# A nanobody against an archaeal AbrB/MazE/SpoVT domain

The starting design is a nanobody that lays its CDR3 loop along a strand of the target and rests CDR2 against neighbouring helices. The target is an AbrB/MazE/SpoVT family DNA-binding domain-containing protein from a Candidatus Woesearchaeota archaeon. Every structure and binding effect here is predicted by computation, not measured in a laboratory.

Target sequence: MKKMKGMKCMCGKTAKYVKHLKFNNYDLDGWKCGACGETYYNPEKAEKILLLNKLKKHKYHLKLSKVKSNLILRIPKEVSEALNLHKGGEVEFSLKDPNEIIIHPLETSGLK

Starting nanobody: QVQLVESGGGLVQPGGSLRLSCVDSRSILRDYITNWYRQAPGKERELVAALYRVGITDYADSVKGRFTISRDNAKNTVYLQMRDLKPEDTAVYYCNLYRFRSSGRNPWGQGTQVTVSS

The two are predicted to dock like this:
């Protein structure tokens, strides 16, 4: 959700939209209050950043499933939430090496 | 100001259960990450459980499989269901909102005491 509109700060004044902030080494938007100096990070993007940082520390060991002749890999729910993957969404599937598969979502997570 | 009230603590025997409640009179719980913390005497306050806005949960290793965090948006309440309680779980429990802001400080409430007598 793009917001050029101000946000009410906890101090009672209006915090102004800021397009470029840093949160945990990621770029995101938010609001900054000129009166009290408080910075508010976009909560949707900030939450995704926290989830991504959590998931980067985890190795998944997943079993493949089979429907007819095709193998299926179930993406863990927390990964799909963090990367904004959904039913009907598309990914680019490629092979990097004999033992490496790359899956690239075609829709952005909104993170950089 | 955020007005979160913790309740549901008490004295319980090892192996027992309690359900803590965190109530928000301002109906903002669904818009933030809600965390449960605890602080035992002489120890630092530690994160116990987190409930993300999207419904994903996370737990400290010491409580995984025994504690469950959940939310009832109609009642503006977040719960911490504690099962198989141990003396090490004795602490004051606090809920707090993660507000995605530059100041790291949210006001703490009084908390609710959980005592597991051995």
């Amino acid at each position: 959700m793009k917001k050029m509109k101000g946000m009410k700060c906890m101090c009672g004044k209006t915090a102004k939209y800021v397009k470029h902030l840093k949160f945990n080494n990621y770029d995101l938007d938010g609001w900054k209050c000129g009166a009290c100096g408080e910075t508010y990070y976009n909560p949707e993007k900030a939450e995704k950043i926290l989830l991504l940082n959590k998931l980067k520390k985890h190795k998944y060991h997943l079993k493949l499933s089979k429907v007819k002749s095709n193998l299926i890999l179930r993406i863990p729910k927390e990964v799909s939430e963090a990367l904004n993957l959904h039913k009907g969404g598309e990914v680019e599937f490629s092979l990097k090496d004999p033992n490496e598969i790359i899956i690239h979502p075609l829709e952005t997570s909104g993170l950089k | 100001q955020v007005q979160l009230v913790e309740s549901g603590g008490g004295l319980v025997q090892p192996g027992g259960s309690l359900r803590l409640s965190c109530v928000d009179s301002r109906s903002i719980l669904r818009d933030y990450i809600t965390n449960w913390y605890r602080q035992a005497p002489g120890k630092e306050r530690e994160l116990v459980a987190a409930l993300y806005r999207v419904g994903i949960t996370d737990y400290a290793d010491s409580v995984k499989g025994r504690f469950t965090i959940s939310r009832d948006n109609a009642k503006n309440t977040v719960y911490l269901q504690m099962r198989d309680l141990k003396p090490e779980d004795t602490a004051v429990y606090y809920c707090n909102l993660y507000r995605f802001r530059s100041s790291g400080r949210n006001p703490w409430g009084q908390g609710t005491q959980v005592t597991v007598s051995s």

Numbering runs sequentially along each chain, without an antibody scheme. In CDR3, binder residues 100 to 103 follow the target strand from Tyr41 to Glu38. In CDR2, binder Tyr52 and Arg53 meet target Glu47, Ile56 reaches target Leu51, Glu78 and Glu81, and Asp58 touches target Lys54. Each round makes substitutions in the incumbent, the best binder so far.

## CDR3 and its surroundings

Round 1. How does Arg101Thr + Ser102Ala compare with the starting design in affinity?

Result: It is predicted to outperform it. Thr101 keeps arginine's packing on target Glu38 and Tyr40 but loses Met10. Ala102 gives up serine's side-chain hydrogen bonds, keeps the backbone bonds to target Glu38 and Thr39, and packs on Tyr41. Binder Arg53 gains contact with target Pro43, and Val54 a backbone hydrogen bond to target Glu47. Neither substitution can be credited alone, and the pair becomes the incumbent.

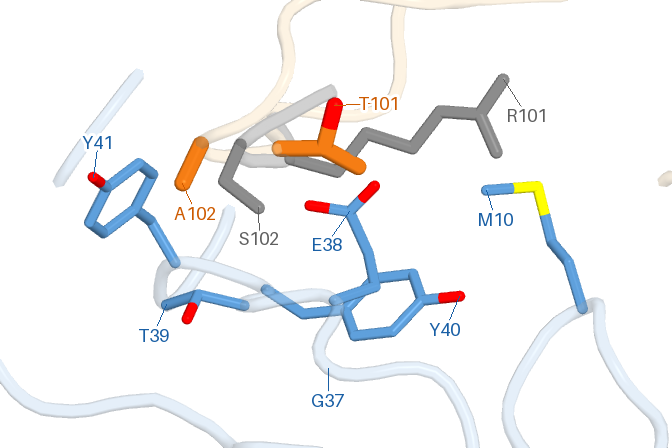
Arg101Thr + Ser102Ala beside target Met10 and Glu38 to Tyr41, with old side chains gray, new ones orange and target residues blue. Dashes in these pictures mark polar contacts in a single prediction; the text counts only contacts that most of the models share.

Round 2. Does Asp31Trp + Phe100Asn strengthen, weaken or preserve binding?

Result: It weakens it greatly, by this estimate. Asp31, in CDR1, only grazes target Pro43, whereas Phe100 lies against target Tyr41, Pro43, Ala46, Glu47 and Leu50. The variant has no reliable placement. Losing the ring is a plausible cause, though the tryptophan may contribute.

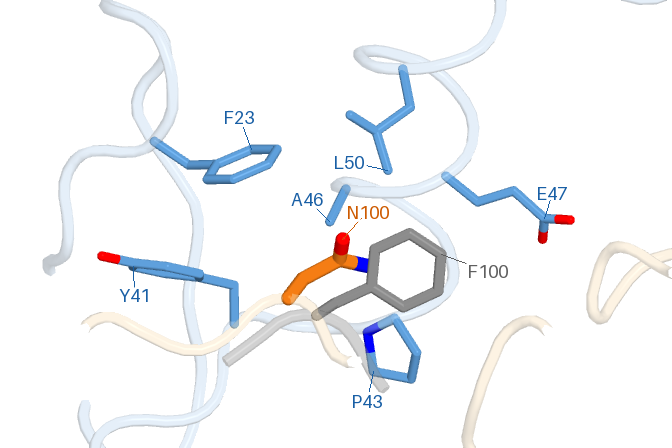
Phe100Asn amid target Tyr41, Pro43, Ala46, Glu47 and Leu50.

Round 3. Does Phe100Asn + Ser103Asn disrupt association with the target?

Result: Yes, the prediction is severe disruption. Besides removing the ring, this replaces a serine that hydrogen-bonds to target Glu38. Again no trustworthy complex emerges, casting suspicion on the shared Phe100Asn without isolating it.

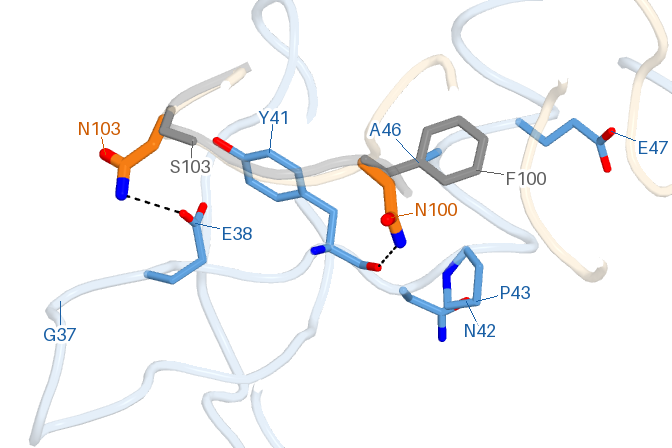
Phe100Asn + Ser103Asn with target Glu38, Tyr41, Pro43, Ala46 and Glu47.

Round 4. With Phe100Arg, would the binder hold on more firmly?

Result: No, far less firmly in the model. This substitution alone leaves the binder's placement uncertain. A flexible, charged chain is probably a poor replacement for a flat ring on this largely nonpolar patch, even with target Glu47 nearby.

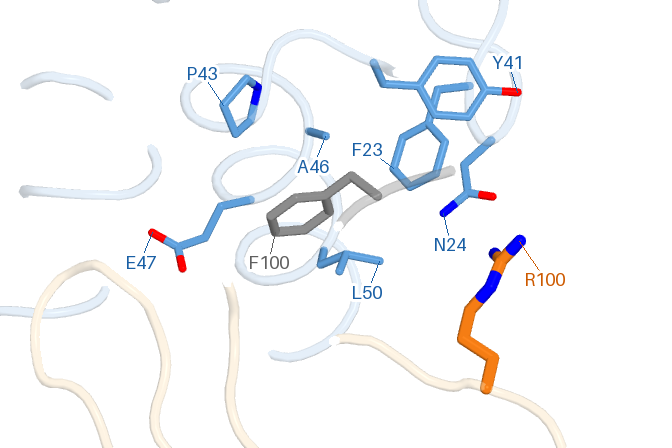
Phe100Arg laid onto the earlier pose, near target Tyr41, Pro43, Ala46, Glu47 and Leu50.

Round 5. Would Tyr98Trp + Ser103Ala help or hurt the interaction?

Result: Neither, really, as computed. Tyr98 just brushes target Leu50, while the larger tryptophan packs on both Leu50 and Phe23. Ala103 loses the side-chain hydrogen bond to target Glu38 but keeps the backbone one. The effects may cancel or both be small, and the incumbent stays.

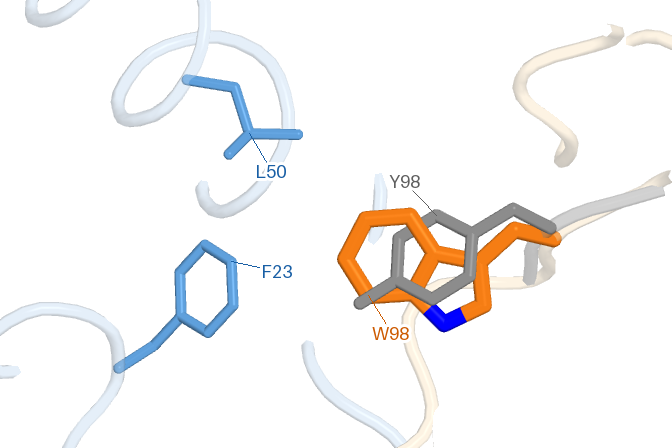
Tyr98Trp beside target Phe23 and Leu50.

## The helix around target Glu47 and the adjoining strand

Round 6. How does Val54Tyr compare with the incumbent?

Result: Its predicted affinity falls far short. Binder Val54 packs on target Glu47 and bonds to it through the backbone; tyrosine loses both contacts and lies against target Lys48. Binder Ala102 also loses target Tyr41. New contacts, including a salt bridge from binder Arg53 to target Glu44, do not compensate. The ring may be too bulky here.

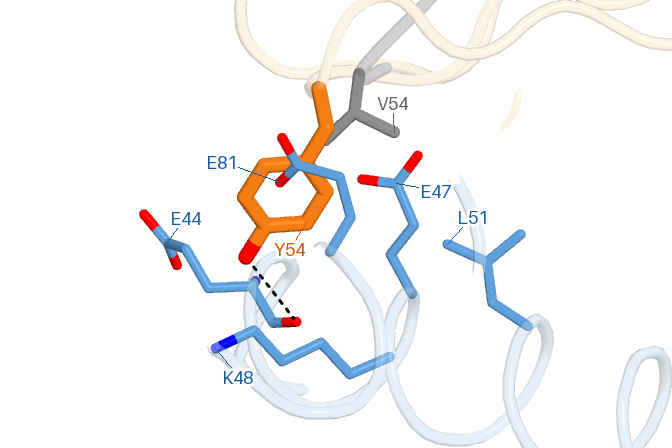
Val54Tyr near target Glu44, Glu47, Lys48 and Leu51.

Round 7. Does Phe100Tyr strengthen, weaken or preserve binding?

Result: It is expected to weaken it. Tyrosine keeps most of the packing and adds a hydrogen bond to target Glu47, but retains only the backbone bond with Tyr41. Perhaps the hydroxyl costs more to accommodate than its bond repays, consistent with asparagine and arginine also faring poorly here.

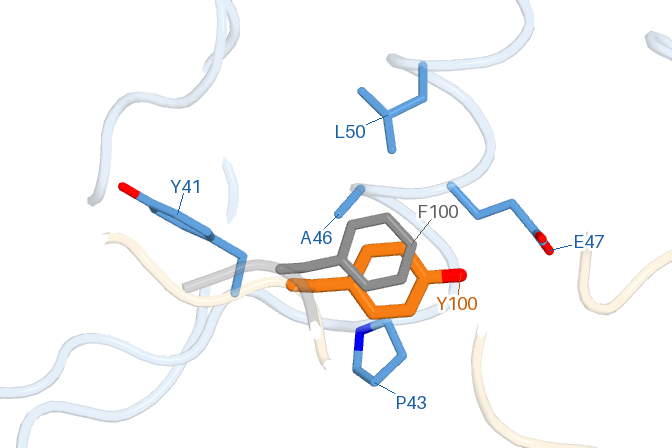
Phe100Tyr with target Tyr41, Pro43, Ala46, Glu47 and Leu50.

Round 8. Does Ile56Lys + Tyr98Leu disrupt association?

Result: Yes, the model has it weakened. Ile56 packs on target Glu78 and Glu81. Lysine forms no salt bridge with either and only skims target Leu51, while Leu98 remains marginal at target Leu50. Binder Tyr52 gains a hydrogen bond to target Lys54, but the lost packing at 56 may matter more.

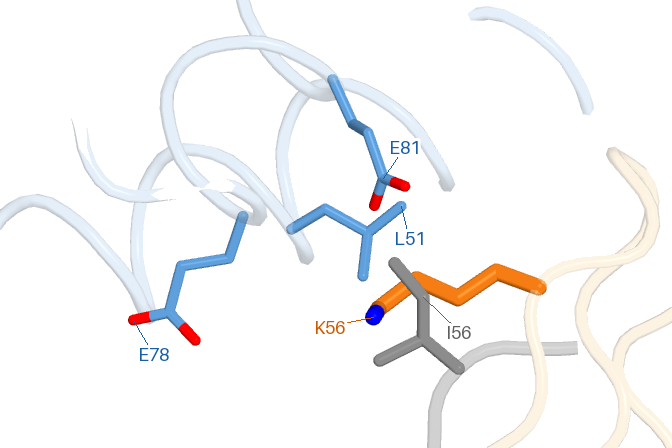
Ile56Lys near target Leu51, Glu78 and Glu81.

Round 9. With Thr101Asn, would the binder hold on more firmly?

Result: Yes, more firmly by prediction. Asparagine keeps threonine's packing on target Glu38 and Tyr40 and adds a hydrogen bond to Glu38. An amide is a good donor for a carboxylate, which likely explains the gain even though binder Phe100 loses contact with target Leu50. This variant becomes the incumbent.

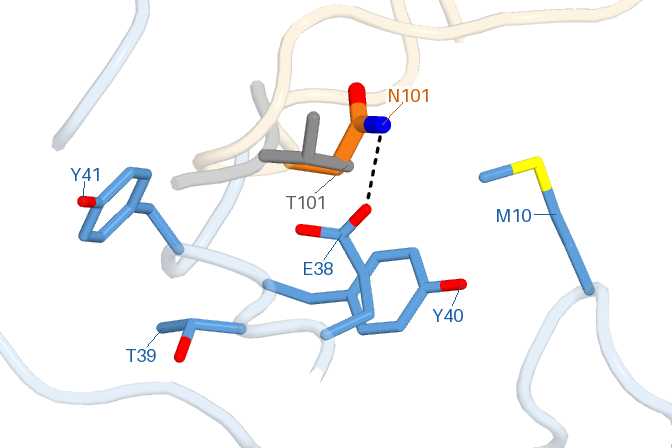
Thr101Asn beside target Met10, Glu38, Thr39 and Tyr40.

Round 10. Would Val54Ile + Asn101Ile help or hurt?

Result: Hurt, as modelled. Ile54 adds target Leu51 to valine's contacts with Glu47 and Glu81. Ile101 still packs on target Glu38 and Tyr40, but its side chain cannot hydrogen-bond. That loss fits the previous round, although extra bulk at 54 could share the blame.

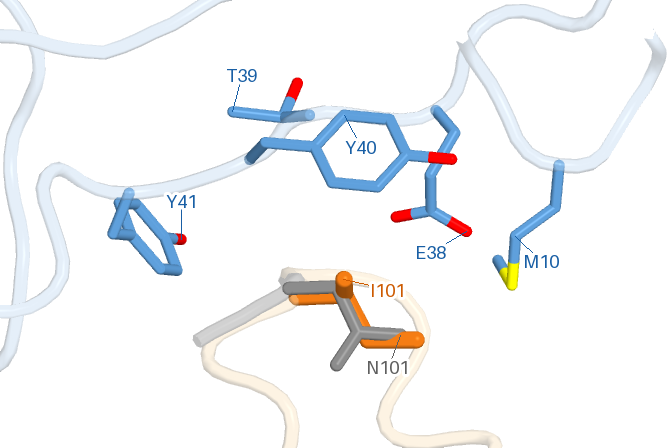
Asn101Ile beside target Glu38, Thr39 and Tyr40.

Round 11. How does Arg53Lys + Asp58Phe compare with the incumbent?

Result: It is predicted to fall far short. Arg53 packs on target Pro43 and forms a salt bridge with Glu47, while Asp58 rests against target Lys54. The variant yields no dependable pose. Lysine may not reproduce arginine's geometry, and phenylalanine removes a negative charge beside a positive one, but the effects cannot be separated.

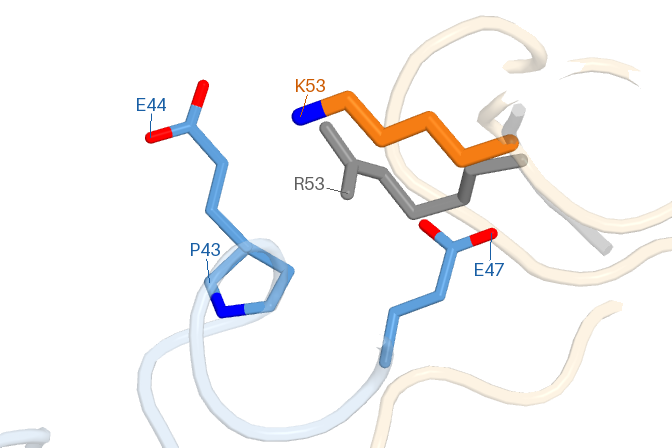
Arg53Lys near target Pro43, Glu44 and Glu47.

Round 12. Does Val54Arg + Ala102Ile strengthen, weaken or preserve binding?

Result: It weakens it, by this estimate. Arg54 bonds to the backbone of target Glu44 and forms a salt bridge with Glu47, but binder Arg53 loses its own bridge, and the new charge sits near target Lys48. Ile102 keeps its backbone bonds yet loses packing on target Tyr41. Either substitution could be responsible.

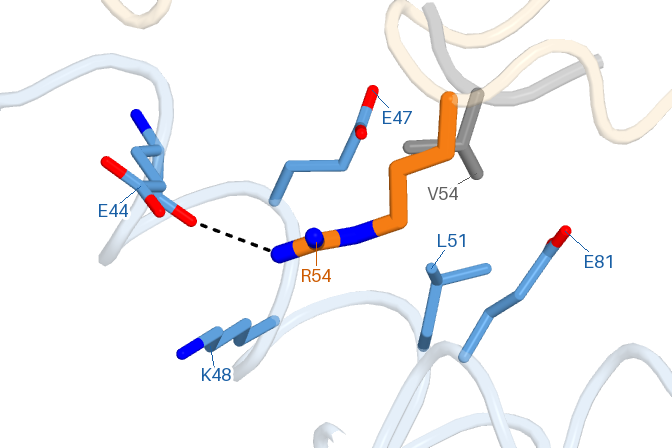
Val54Arg among target Glu44, Glu47, Lys48 and Glu81.

## The far end of CDR3 and the flanks of CDR2

Round 13. Does Ser103Arg disrupt association?

Result: Yes, severely, according to the prediction. Arginine keeps the backbone bond to target Glu38 and replaces serine's side-chain hydrogen bond with packing and a salt bridge. These contacts do not explain the drop; the position may simply suit small residues.

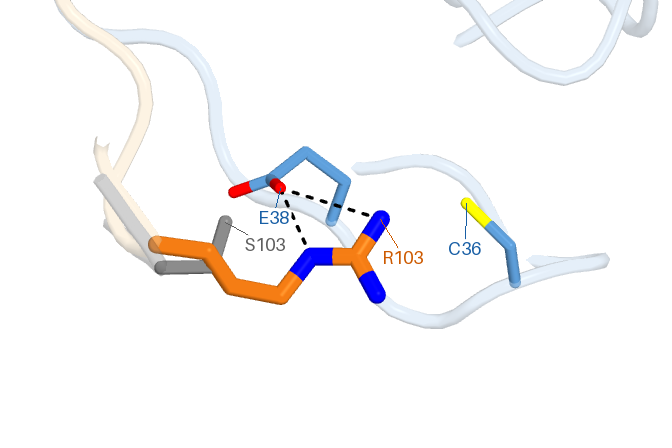
Ser103Arg beside target Cys36 and Glu38.

Round 14. With Ala102Gly + Arg105Lys, would the binder hold on more firmly?

Result: No, about as firmly as before in the model. Gly102 loses packing on target Thr39 and Tyr41 but keeps the backbone bonds to Glu38 and Thr39, suggesting that the main chain does most of the work. Either residue at 105 hardly reaches target Met10. The incumbent stays.

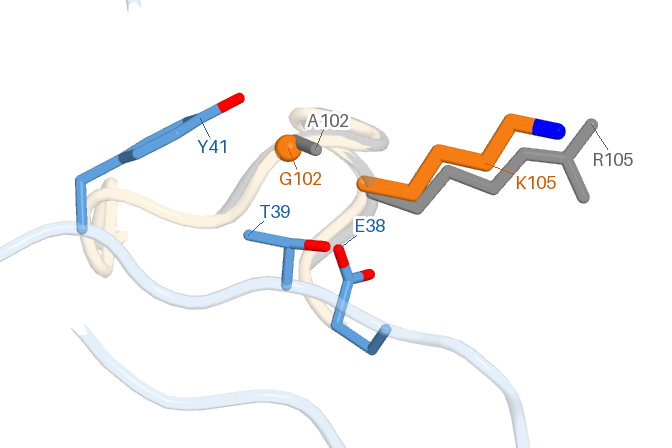
Ala102Gly + Arg105Lys, with target Glu38, Thr39 and Tyr41 drawn.

Round 15. Would Ile56Leu + Arg105Lys help or hurt?

Result: Neither, by this estimate. Leu56 keeps packing on target Leu51 and Glu78 but loses Glu81, and Lys105 again stays peripheral. A similar hydrophobic side chain seems acceptable at 56, though the pair is not carried forward.

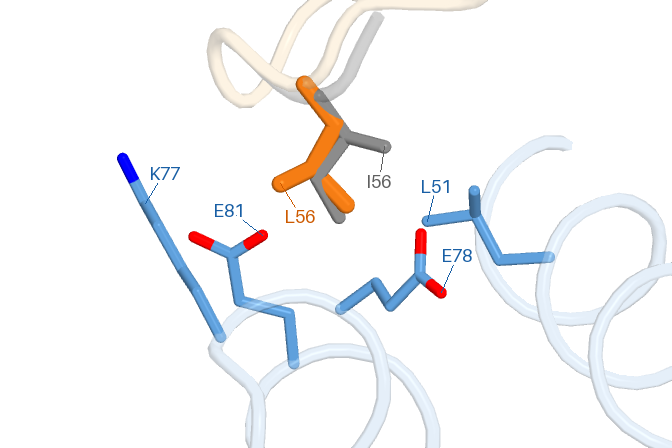
Ile56Leu near target Leu51, Glu78 and Glu81.

Round 16. How does Tyr52Asn compare with the incumbent?

Result: Its computed affinity falls far short. Tyr52 packs on target Glu47 and Leu51, whereas asparagine makes no lasting contact. The binder shifts, and its Arg53 and Val54 lose packing on target Glu47 while CDR3 gains some contacts. The ring probably helps seat CDR2 on the helix.

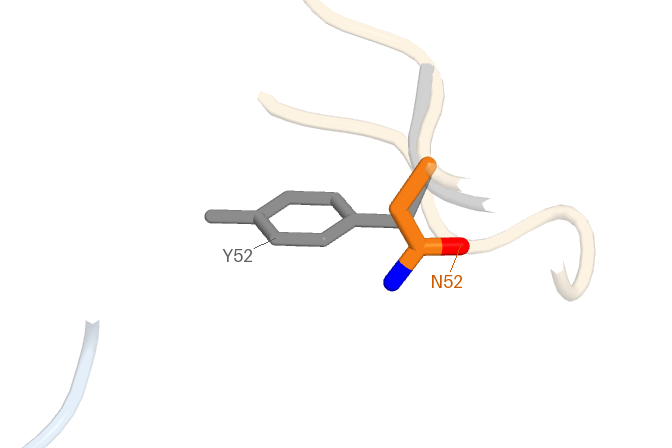
Tyr52Asn, with the old binder laid onto the new pose and no target residue close enough to draw.

## The whole interface

The best design comes from round 9 and differs from the start by Arg101Asn + Ser102Ala. It is predicted to bind far better than the starting nanobody, with moderate confidence in the modelled interface.

Final nanobody: QVQLVESGGGLVQPGGSLRLSCVDSRSILRDYITNWYRQAPGKERELVAALYRVGITDYADSVKGRFTISRDNAKNTVYLQMRDLKPEDTAVYYCNLYRFNASGRNPWGQGTQVTVSS

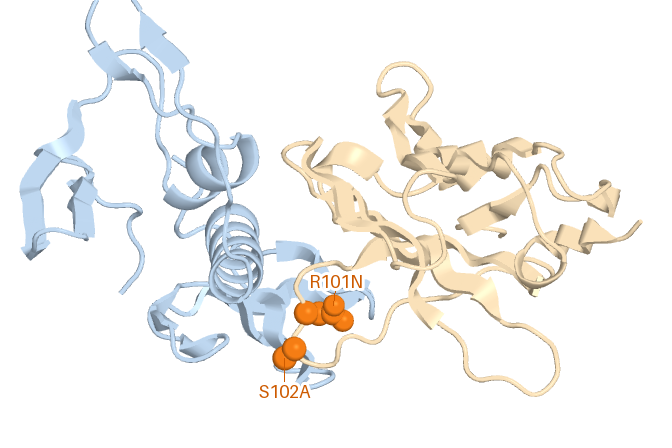
The final complex, target pale blue and binder pale orange, with side chains that differ from the start as orange spheres.

Along the target strand, the predictions favor backbone pairing from binder positions 100 and 102, with phenylalanine at 100 covering target Pro43, Ala46 and Glu47. They favor asparagine at 101 to hydrogen-bond with target Glu38, and small residues at 102 and 103.

On the helices, they favor the ring of binder Tyr52, a compact valine at 54 and isoleucine or leucine at 56. Binder Arg53, bridging to target Glu47, and Asp58 are worth keeping, though they are tested only together. Binder positions 98 and 105 appear more tolerant.

The predictions discourage polar replacements for Phe100, loss of the ring at 52, and bulk at 54 or 103. They also discourage adding positive charge merely because a glutamate is near: on this target, a new salt bridge does not guarantee a better design.